Designing a nanobody against a Tsi6 domain-containing protein

A glycine sits partway along a helix of our target, a Tsi6 domain-containing protein from Gammaproteobacteria. Having no side chain, it leaves a dip in a surface otherwise rich in long, polar and charged residues.

The target sequence is: MNKQSYTAMDYIENALGVIQERKSIHPSFSLYNMAGKQVAYVRDILTGKNKDKSKLHTLNLGAMAAKEFETTDEELARHLSNVNYIASQMAQGLKVILPHEQDNEYLKRQKRYRN

The binder is a nanobody of 124 residues, which starts as: EVQLVESGGGLVQPGGSLRLSCAASGFALSNYKYIGWVRRAPGKGEELVARIYTFRGSTSYADSVKGRFTISADISKNTAYLQMNSLRVEDTAVYYCAKLSPGGYGDDFTVDYWGQGTLVTVSS

Folding the sequences together gives this model.
């Protein structure tokens, strides 16, 4: 299967798309605006448009996903959680492992044990 | 590598119709993408005339083309289309297929990738 075409930018763009869809229905809801700004900041860091990485440590995308959206908008919560996973690695200076790559690495390790 | 390849432009009389196609490669239209058509006429700026959010098929149009143009996507062919009806001389422009991103607060879109453009001439 070809989740290999998925990149960090795909996760970020997918989240922005869902946020934009929600904003078209509820344009004044402050949490959608806050989420959009934070995800766009992650995009700008990733592309190099913004060089100031200091705000990566202050994002609350994970908290929004878990505390605000997990029970009211599961689709948005999942997208925000994926971006948070990427952004938190960027904040720590790590080589980013993408959400779908966790499954691949796990499966590769399982096959080493066995047959 | 992302590529957008337009086709379907040409010469048409006022009141006529054309259908533009945009074949995308390097990304999947099924995957939460905004794609659209930007036009540029000589001596004028660029105008985003239509966009579609490919996940749900929702569309948006510039006031100048509402009711006359229809954007669509065929996910199985990874292709977007612009059906242009009731064409007017002022629709004469180079039309570019564009992969778009929301601006963050979602008020504006920016262009991530441009096609090569296809010329539409509306003239008697």
């Amino acid at each position: 299967m070809n989740k290999q075409s998925y990149t960090a930018m795909d996760y970020i763009e997918n989240a922005l798309g869902v946020i934009q869809e929600r904003k078209s229905i509820h344009p004044s809801f402050s949490l959608y605006n806050m989420a959009g700004k934070q995800v766009a900041y992650v995009r700008d860091i990733l592309t190099g448009k913004n060089k100031d990485k200091s705000k990566l440590h202050t994002l609350n995308l994970g908290a929004m996903a878990a505390k605000e959206f997990e029970t009211t908008d599961e689709e948005l919560a999942r997208h925000l959680s994926n971006v948070n996973y990427i952004a938190s690695q960027m904040a720590q200076g790590l080589k980013v492992i993408l959400p779908h790559e966790q499954d691949n690495e796990y499966l590769k390790r399982q096959k080493r044990y066995r047959n | 590598e992302v590529q957008l390849v337009e086709s379907g432009g040409g010469l048409v009389q006022p009141g006529g119709s054309l259908r533009l196609s945009c074949a995308a490669s390097g990304f999947a239209l099924s995957n939460y993408k905004y794609i659209g058509w930007v036009r540029r006429a000589p001596g004028k700026g660029e105008e985003l005339v239509a966009r579609i959010y490919t996940f749900r098929g929702s569309t948006s149009y510039a006031d100048s083309v509402k009711g006359r143009f229809t954007i669509s996507a065929d996910i199985s062919k990874n292709t977007a289309y612009l059906q242009m009806n009731s064409l007017r001389v002022e629709d004469t422009a180079v039309y570019y297929c564009a992969k778009l991103s929301p601006g963050g607060y979602g008020d504006d879109f920016t262009v991530d990738y441009w096609g090569q453009g296809t010329l539409v001439t509306v003239s008697s």

Everything said here about structures and binding comes from computational prediction, and none of it is measured. Residues are numbered sequentially along each chain, without an antibody numbering scheme. Each design is made from the best one so far, the working design, and compared with it.

We begin with S58T, in the binder's CDR2 loop. The starting nanobody cannot be placed reliably on the target, so Ser58 has no contacts we can name. There is reason to expect that S58T makes binding weaker. The placement stays uncertain, leaving the effect of the added methyl group unexplained, and we keep serine.

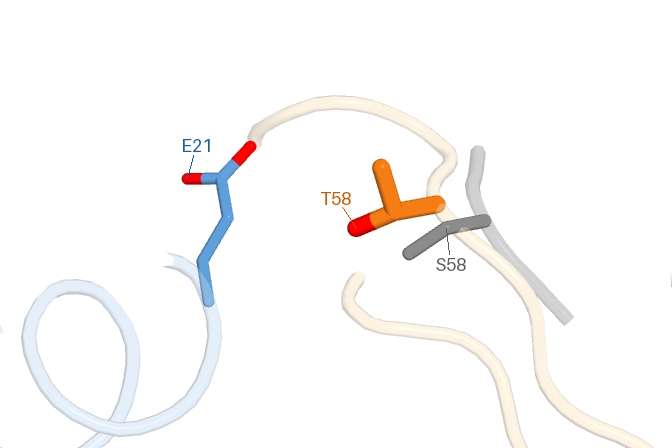
S58T near target Glu21, with the old side chain in gray, the new one in orange and the target in blue. Throughout, dashed lines are the polar contacts of just the one model drawn; the description keeps to bonds found in a majority of the models.

The next design pairs S101N with D107R in CDR3, where neither old residue has a known partner. Following these mutations, the nanobody is predicted to bind more weakly. It still has no dependable pose, so we cannot tell whether the new amide or the reversed charge matters. Both are dropped.

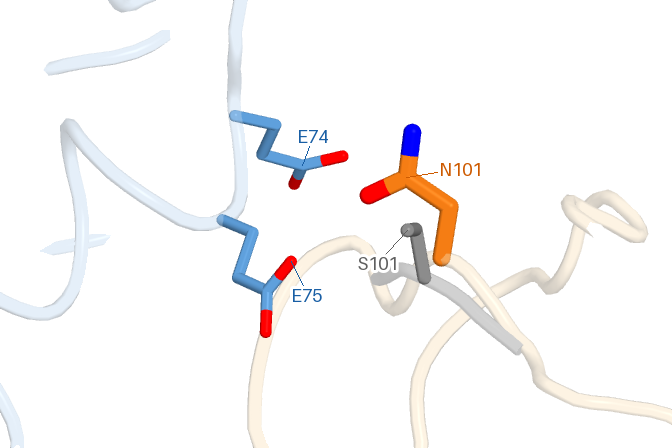
S101N with target Glu74 and Glu75, the old binder laid onto the new pose.

Now take N31S in CDR1 and Y53L in CDR2, again with no established contacts. If we introduce them, we can expect looser binding. One side chain shortens and the other loses its aromatic ring, but no clear interface emerges to explain the result. The starting sequence stands.

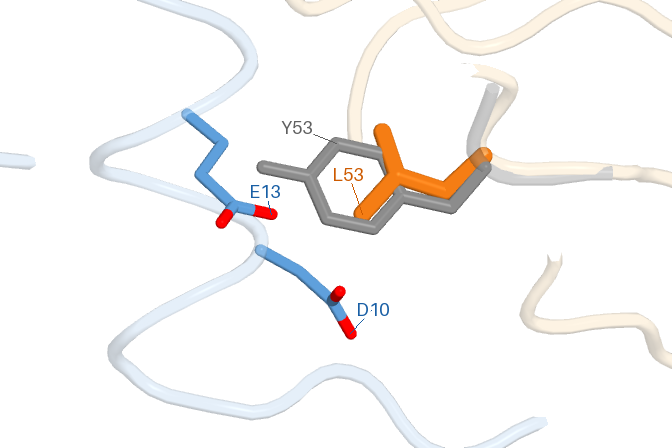
Y53L with target Asp10 and Glu13, the old binder superimposed on the new pose.

Y34I puts a branched aliphatic side chain in place of CDR1's Tyr34, whose partners are likewise unknown. The prediction is a worse binder. The pose remains unresolved and offers no reason, and tyrosine stays.

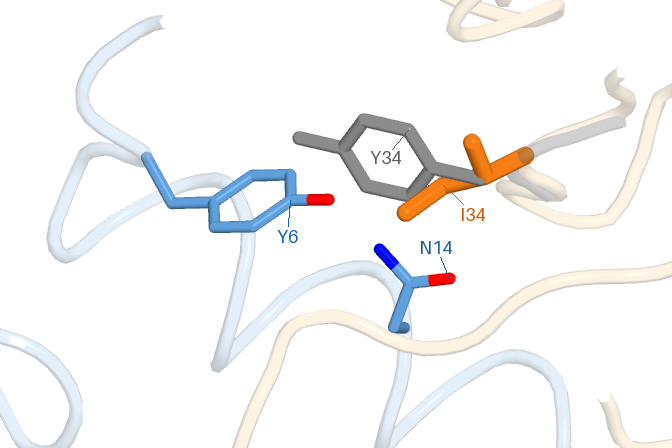
Y34I with target Tyr6 and Asn14, the old binder laid onto the new pose.

Y53F removes a hydroxyl from CDR2, while G106D adds an acid to CDR3. Neither old residue has assignable contacts. Introducing the pair increases the predicted affinity, and a well-defined complex appears. Binder Phe53 lies against target Gly17 and Glu21, and the backbone of binder Asp106 hydrogen bonds to target Lys23. A plain ring may suit the dip at the glycine, and an acid may suit the nearby lysine, but we cannot divide the credit. Both mutations enter the working design.

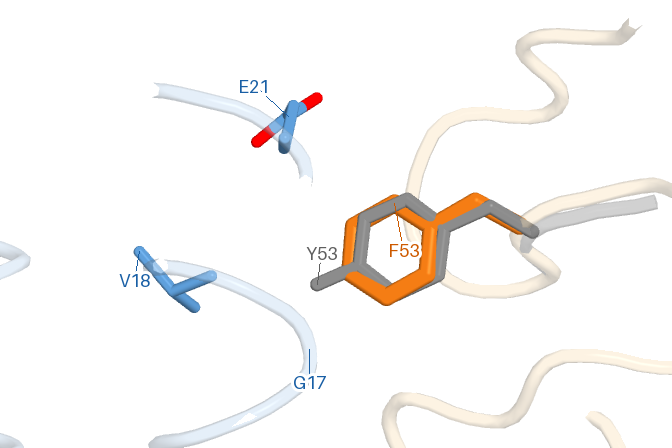
Y53F with target Gly17, Val18 and Glu21.

Consider G104P with T110S, both in CDR3. Gly104 makes a backbone-to-backbone hydrogen bond with target Lys37, while Thr110 has no consistent partner. For predicted binding, the pair is highly detrimental. The defined pose disappears. Proline restricts the backbone and lacks an amide hydrogen, so it may disrupt the loop, though T110S could contribute. Neither is kept.

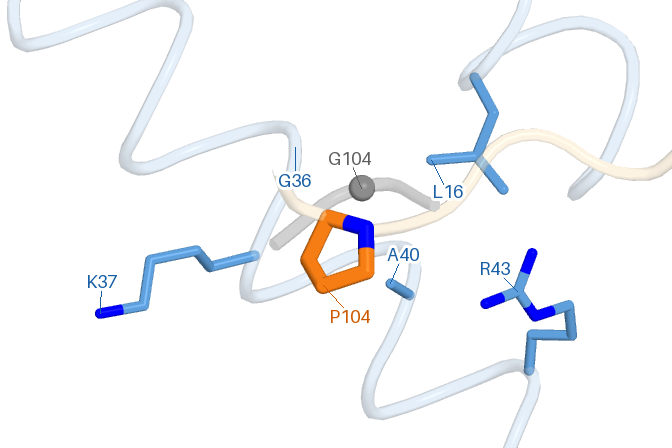
G104P among target Leu16, Gly36, Lys37, Ala40 and Arg43.

Y34T changes a binder tyrosine that now rests on target Gly17 and Gln20 and hydrogen bonds to the glycine's backbone. We have reason to expect much weaker binding. The nanobody no longer settles in one reliable position, plausibly because threonine is too short to cover the dip or reach that backbone. We retain Tyr34.

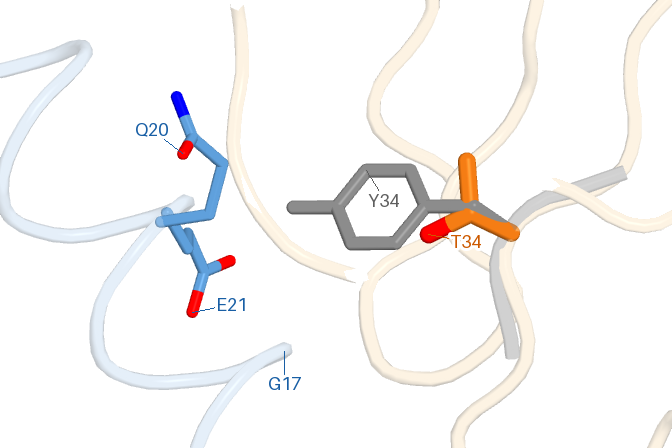
Y34T with target Gly17, Gln20 and Glu21, the variant laid onto the earlier design's pose.

N31I and K33R come together in CDR1. Asn31 hydrogen bonds to target Tyr6, and binder Lys33 forms salt bridges with target Asp10 and Glu13. Following these mutations, the modelled binding is far weaker, with no trustworthy contacts. Isoleucine cannot make the side-chain hydrogen bond, and arginine keeps the charge but alters its shape. Either could be responsible, and both are discarded.

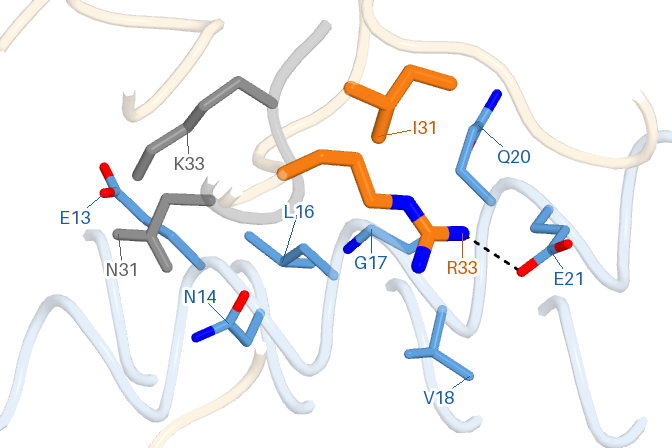
K33R and N31I with target residues including Glu13, Asn14, Gly17 and Glu21.

Another design combines N31Y with R56S. Binder Asn31 has its bond to target Tyr6. Binder Arg56 leans on target Glu21 and forms salt bridges with it and Glu75, despite the target's positive Arg22 nearby. If we introduce both mutations, we should expect much looser binding. The pose becomes uncertain. Losing the salt bridges is a likely cause, although a bulky tyrosine may also interfere. The working design is unchanged.

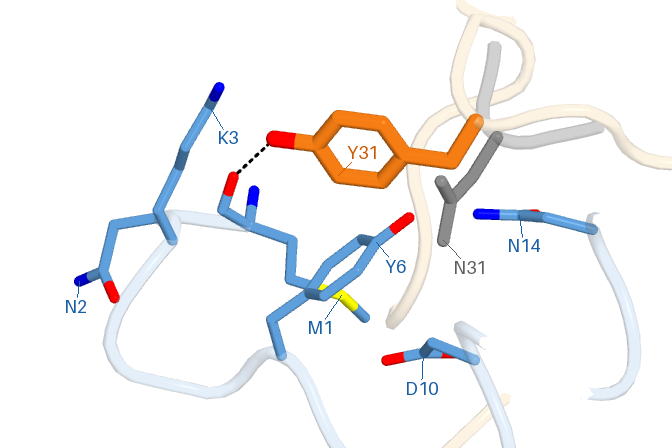
N31Y with target residues including Tyr6, Asp10 and Asn14.

N31S with G104P alters the binder residues that hydrogen bond to target Tyr6 and Lys37, respectively. The computed verdict is a far worse binder. No reliable complex remains, and we keep neither mutation. Both designs containing Pro104 fare badly, which casts suspicion on the proline, though it is never tested alone.

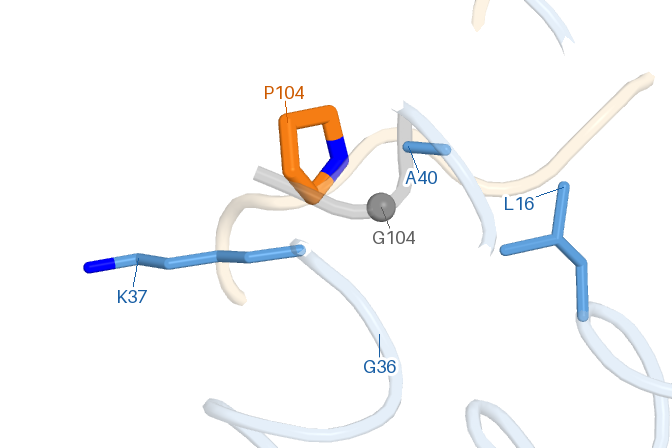
G104P with target Leu16, Gly36, Lys37 and Ala40, the variant superimposed on the earlier design's pose.

Y105T replaces a CDR3 tyrosine that lies across target Lys37 and Ala40 and hydrogen bonds to the target's Asp44 and Tyr41 backbone. Introducing it greatly decreases the predicted affinity. The interface is no longer defined. Threonine has a hydroxyl too, but presumably lacks the reach and broad face needed along this helix. Tyr105 stays.

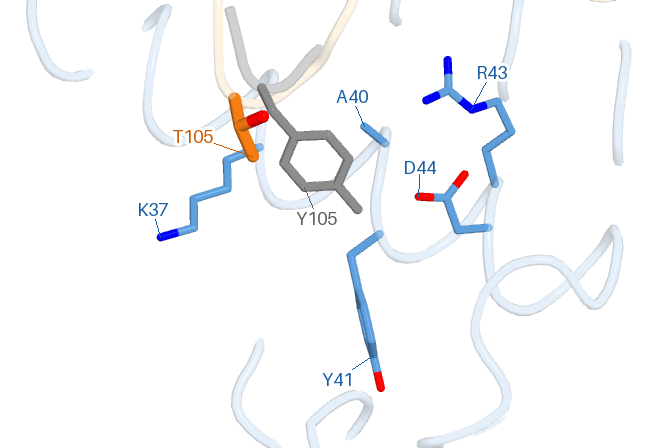
Y105T with target Lys37, Ala40, Tyr41, Arg43 and Asp44.

K33L and D107L exchange two binder charges for leucines. Lys33 pairs with target Asp10 and Glu13, and Asp107 with target Lys23. For binding, the combination is predicted to be very detrimental. The nanobody cannot be placed with any certainty, perhaps because leucines leave those target charges without partners. We cannot separate the two effects, and both mutations are set aside.

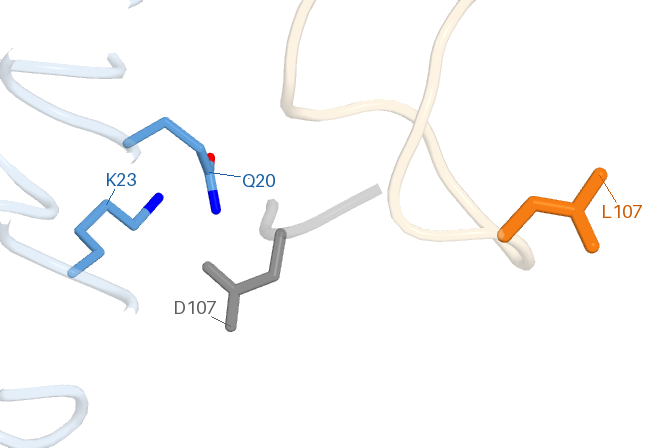
D107L with target Gln20 and Lys23, the variant laid onto the earlier design's pose.

R56K changes only the binder arginine that bridges target Glu21 and Glu75. There is reason to expect that it makes binding far weaker. The pose is lost although the charge is preserved. Arginine's flat guanidinium group can probably engage both acids in a way that lysine's single amine cannot, and Arg56 remains.

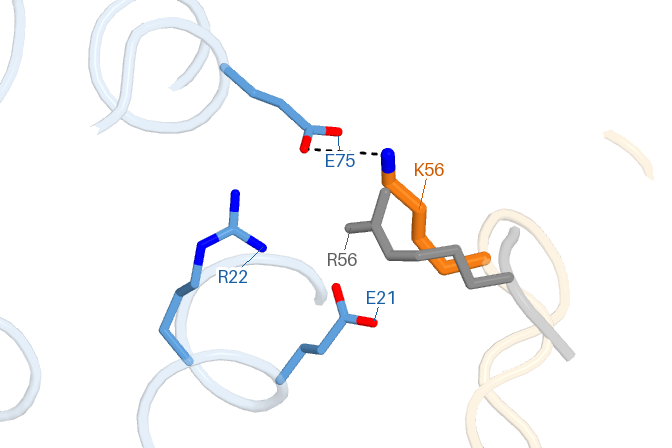
R56K with target Glu21, Arg22 and Glu75.

Next door in CDR2, F55L replaces a phenylalanine that only grazes target Glu75. Following this mutation, the nanobody is predicted to bind much more strongly. Leu55 itself just brushes target Val18 and Glu75, while binder Phe53 gains packing against Val18. Elsewhere, binder Tyr32 loses its hydrogen bond to target Glu75, binder Lys33 its salt bridge to target Glu13, and binder Arg56 its packing on target Glu21. The smaller side chain may let the loop seat better, but the contacts do not explain so large a gain. Leu55 joins the working design.

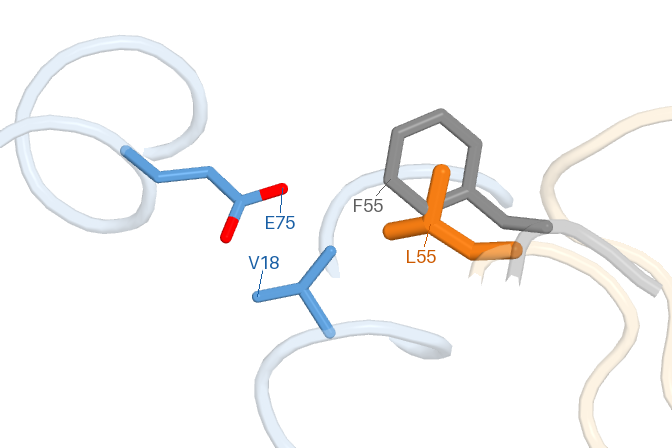
F55L with target Val18 and Glu75.

Now we make N31G and Y34W. At this stage binder Asn31 has no stable contact, while binder Tyr34 rests on target Gly17 and Gln20 and hydrogen bonds to the backbones of Gly17 and Glu21. If we introduce the pair, we can expect tighter binding. Trp34 keeps the bond to Gly17 and lies against Gln20 and Glu21. Binder Arg56 and Ser58 also gain packing on target Glu21, and binder Ser101 bonds to target Glu13. The larger ring may cover the helix better while still donating a hydrogen bond, though glycine's flexibility could also help. Both mutations are carried forward.

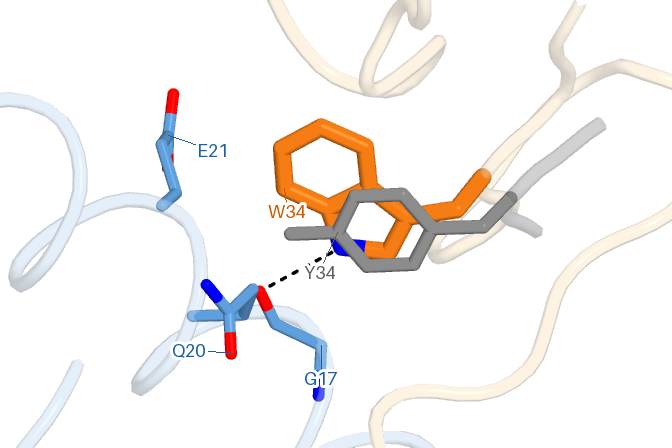
Y34W with target Gly17, Gln20 and Glu21.

Y105D and D107Q move a negative charge within CDR3. Binder Tyr105 covers target Lys37, Ala40 and Asp44 and hydrogen bonds to that aspartate, while binder Asp107 pairs with target Lys23. Introducing these mutations decreases the computed affinity. Asp105 touches only Lys37, and Gln107 finds no steady partner. The backbones of binder Gly103 and Asp106 also lose their bonds to target Arg43 and Lys23, respectively. Losing the ring, the salt bridge or both probably loosens the loop, and neither mutation is kept.

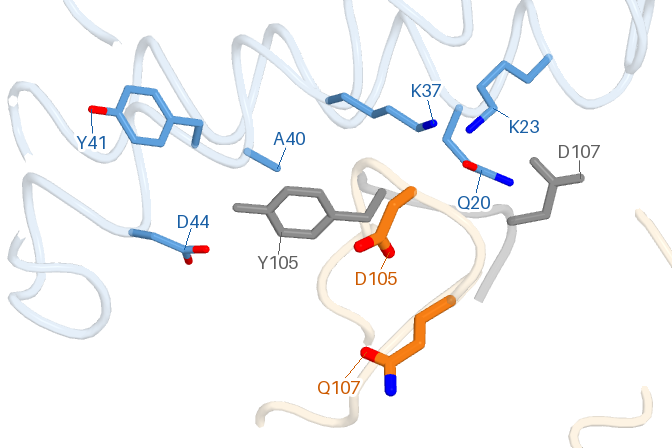
Y105D and D107Q with target Gln20, Lys23, Lys37, Ala40, Tyr41 and Asp44.

The best design overall carries N31G, Y34W, Y53F, F55L and G106D. It has a well-defined modelled interface and is predicted to bind far better than the start.

Its sequence is: EVQLVESGGGLVQPGGSLRLSCAASGFALSGYKWIGWVRRAPGKGEELVARIFTLRGSTSYADSVKGRFTISADISKNTAYLQMNSLRVEDTAVYYCAKLSPGGYDDDFTVDYWGQGTLVTVSS

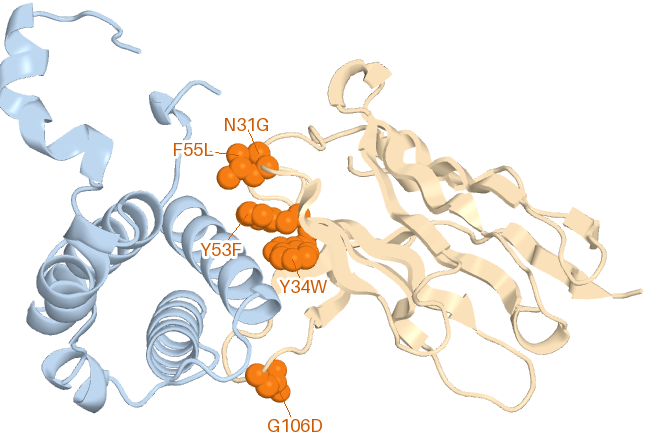
The whole final complex, with the target in pale blue, the binder in pale orange and the side chains that differ from the start as orange spheres.

What does this target want from a binder? The predictions favor aromatic rings around target Gly17: at binder position 34 a large one that donates a hydrogen bond, and at 53 a phenylalanine, with binder Tyr32 alongside on target Asn14, Val18 and His79. In CDR2 they prefer leucine to phenylalanine at 55, and arginine at 56 to bridge target Glu21 and Glu75. In CDR3 they favor glycine at 104 for backbone hydrogen bonds, tyrosine at 105 to reach from target Lys37 to Asp44, and aspartate at 107 facing target Lys23.

The predictions argue against small side chains at binder positions 34 and 105, and against even lysine at 56. Less firmly, since the evidence comes from paired mutations, they discourage proline at 104 and the removal of charge at 33 or 107.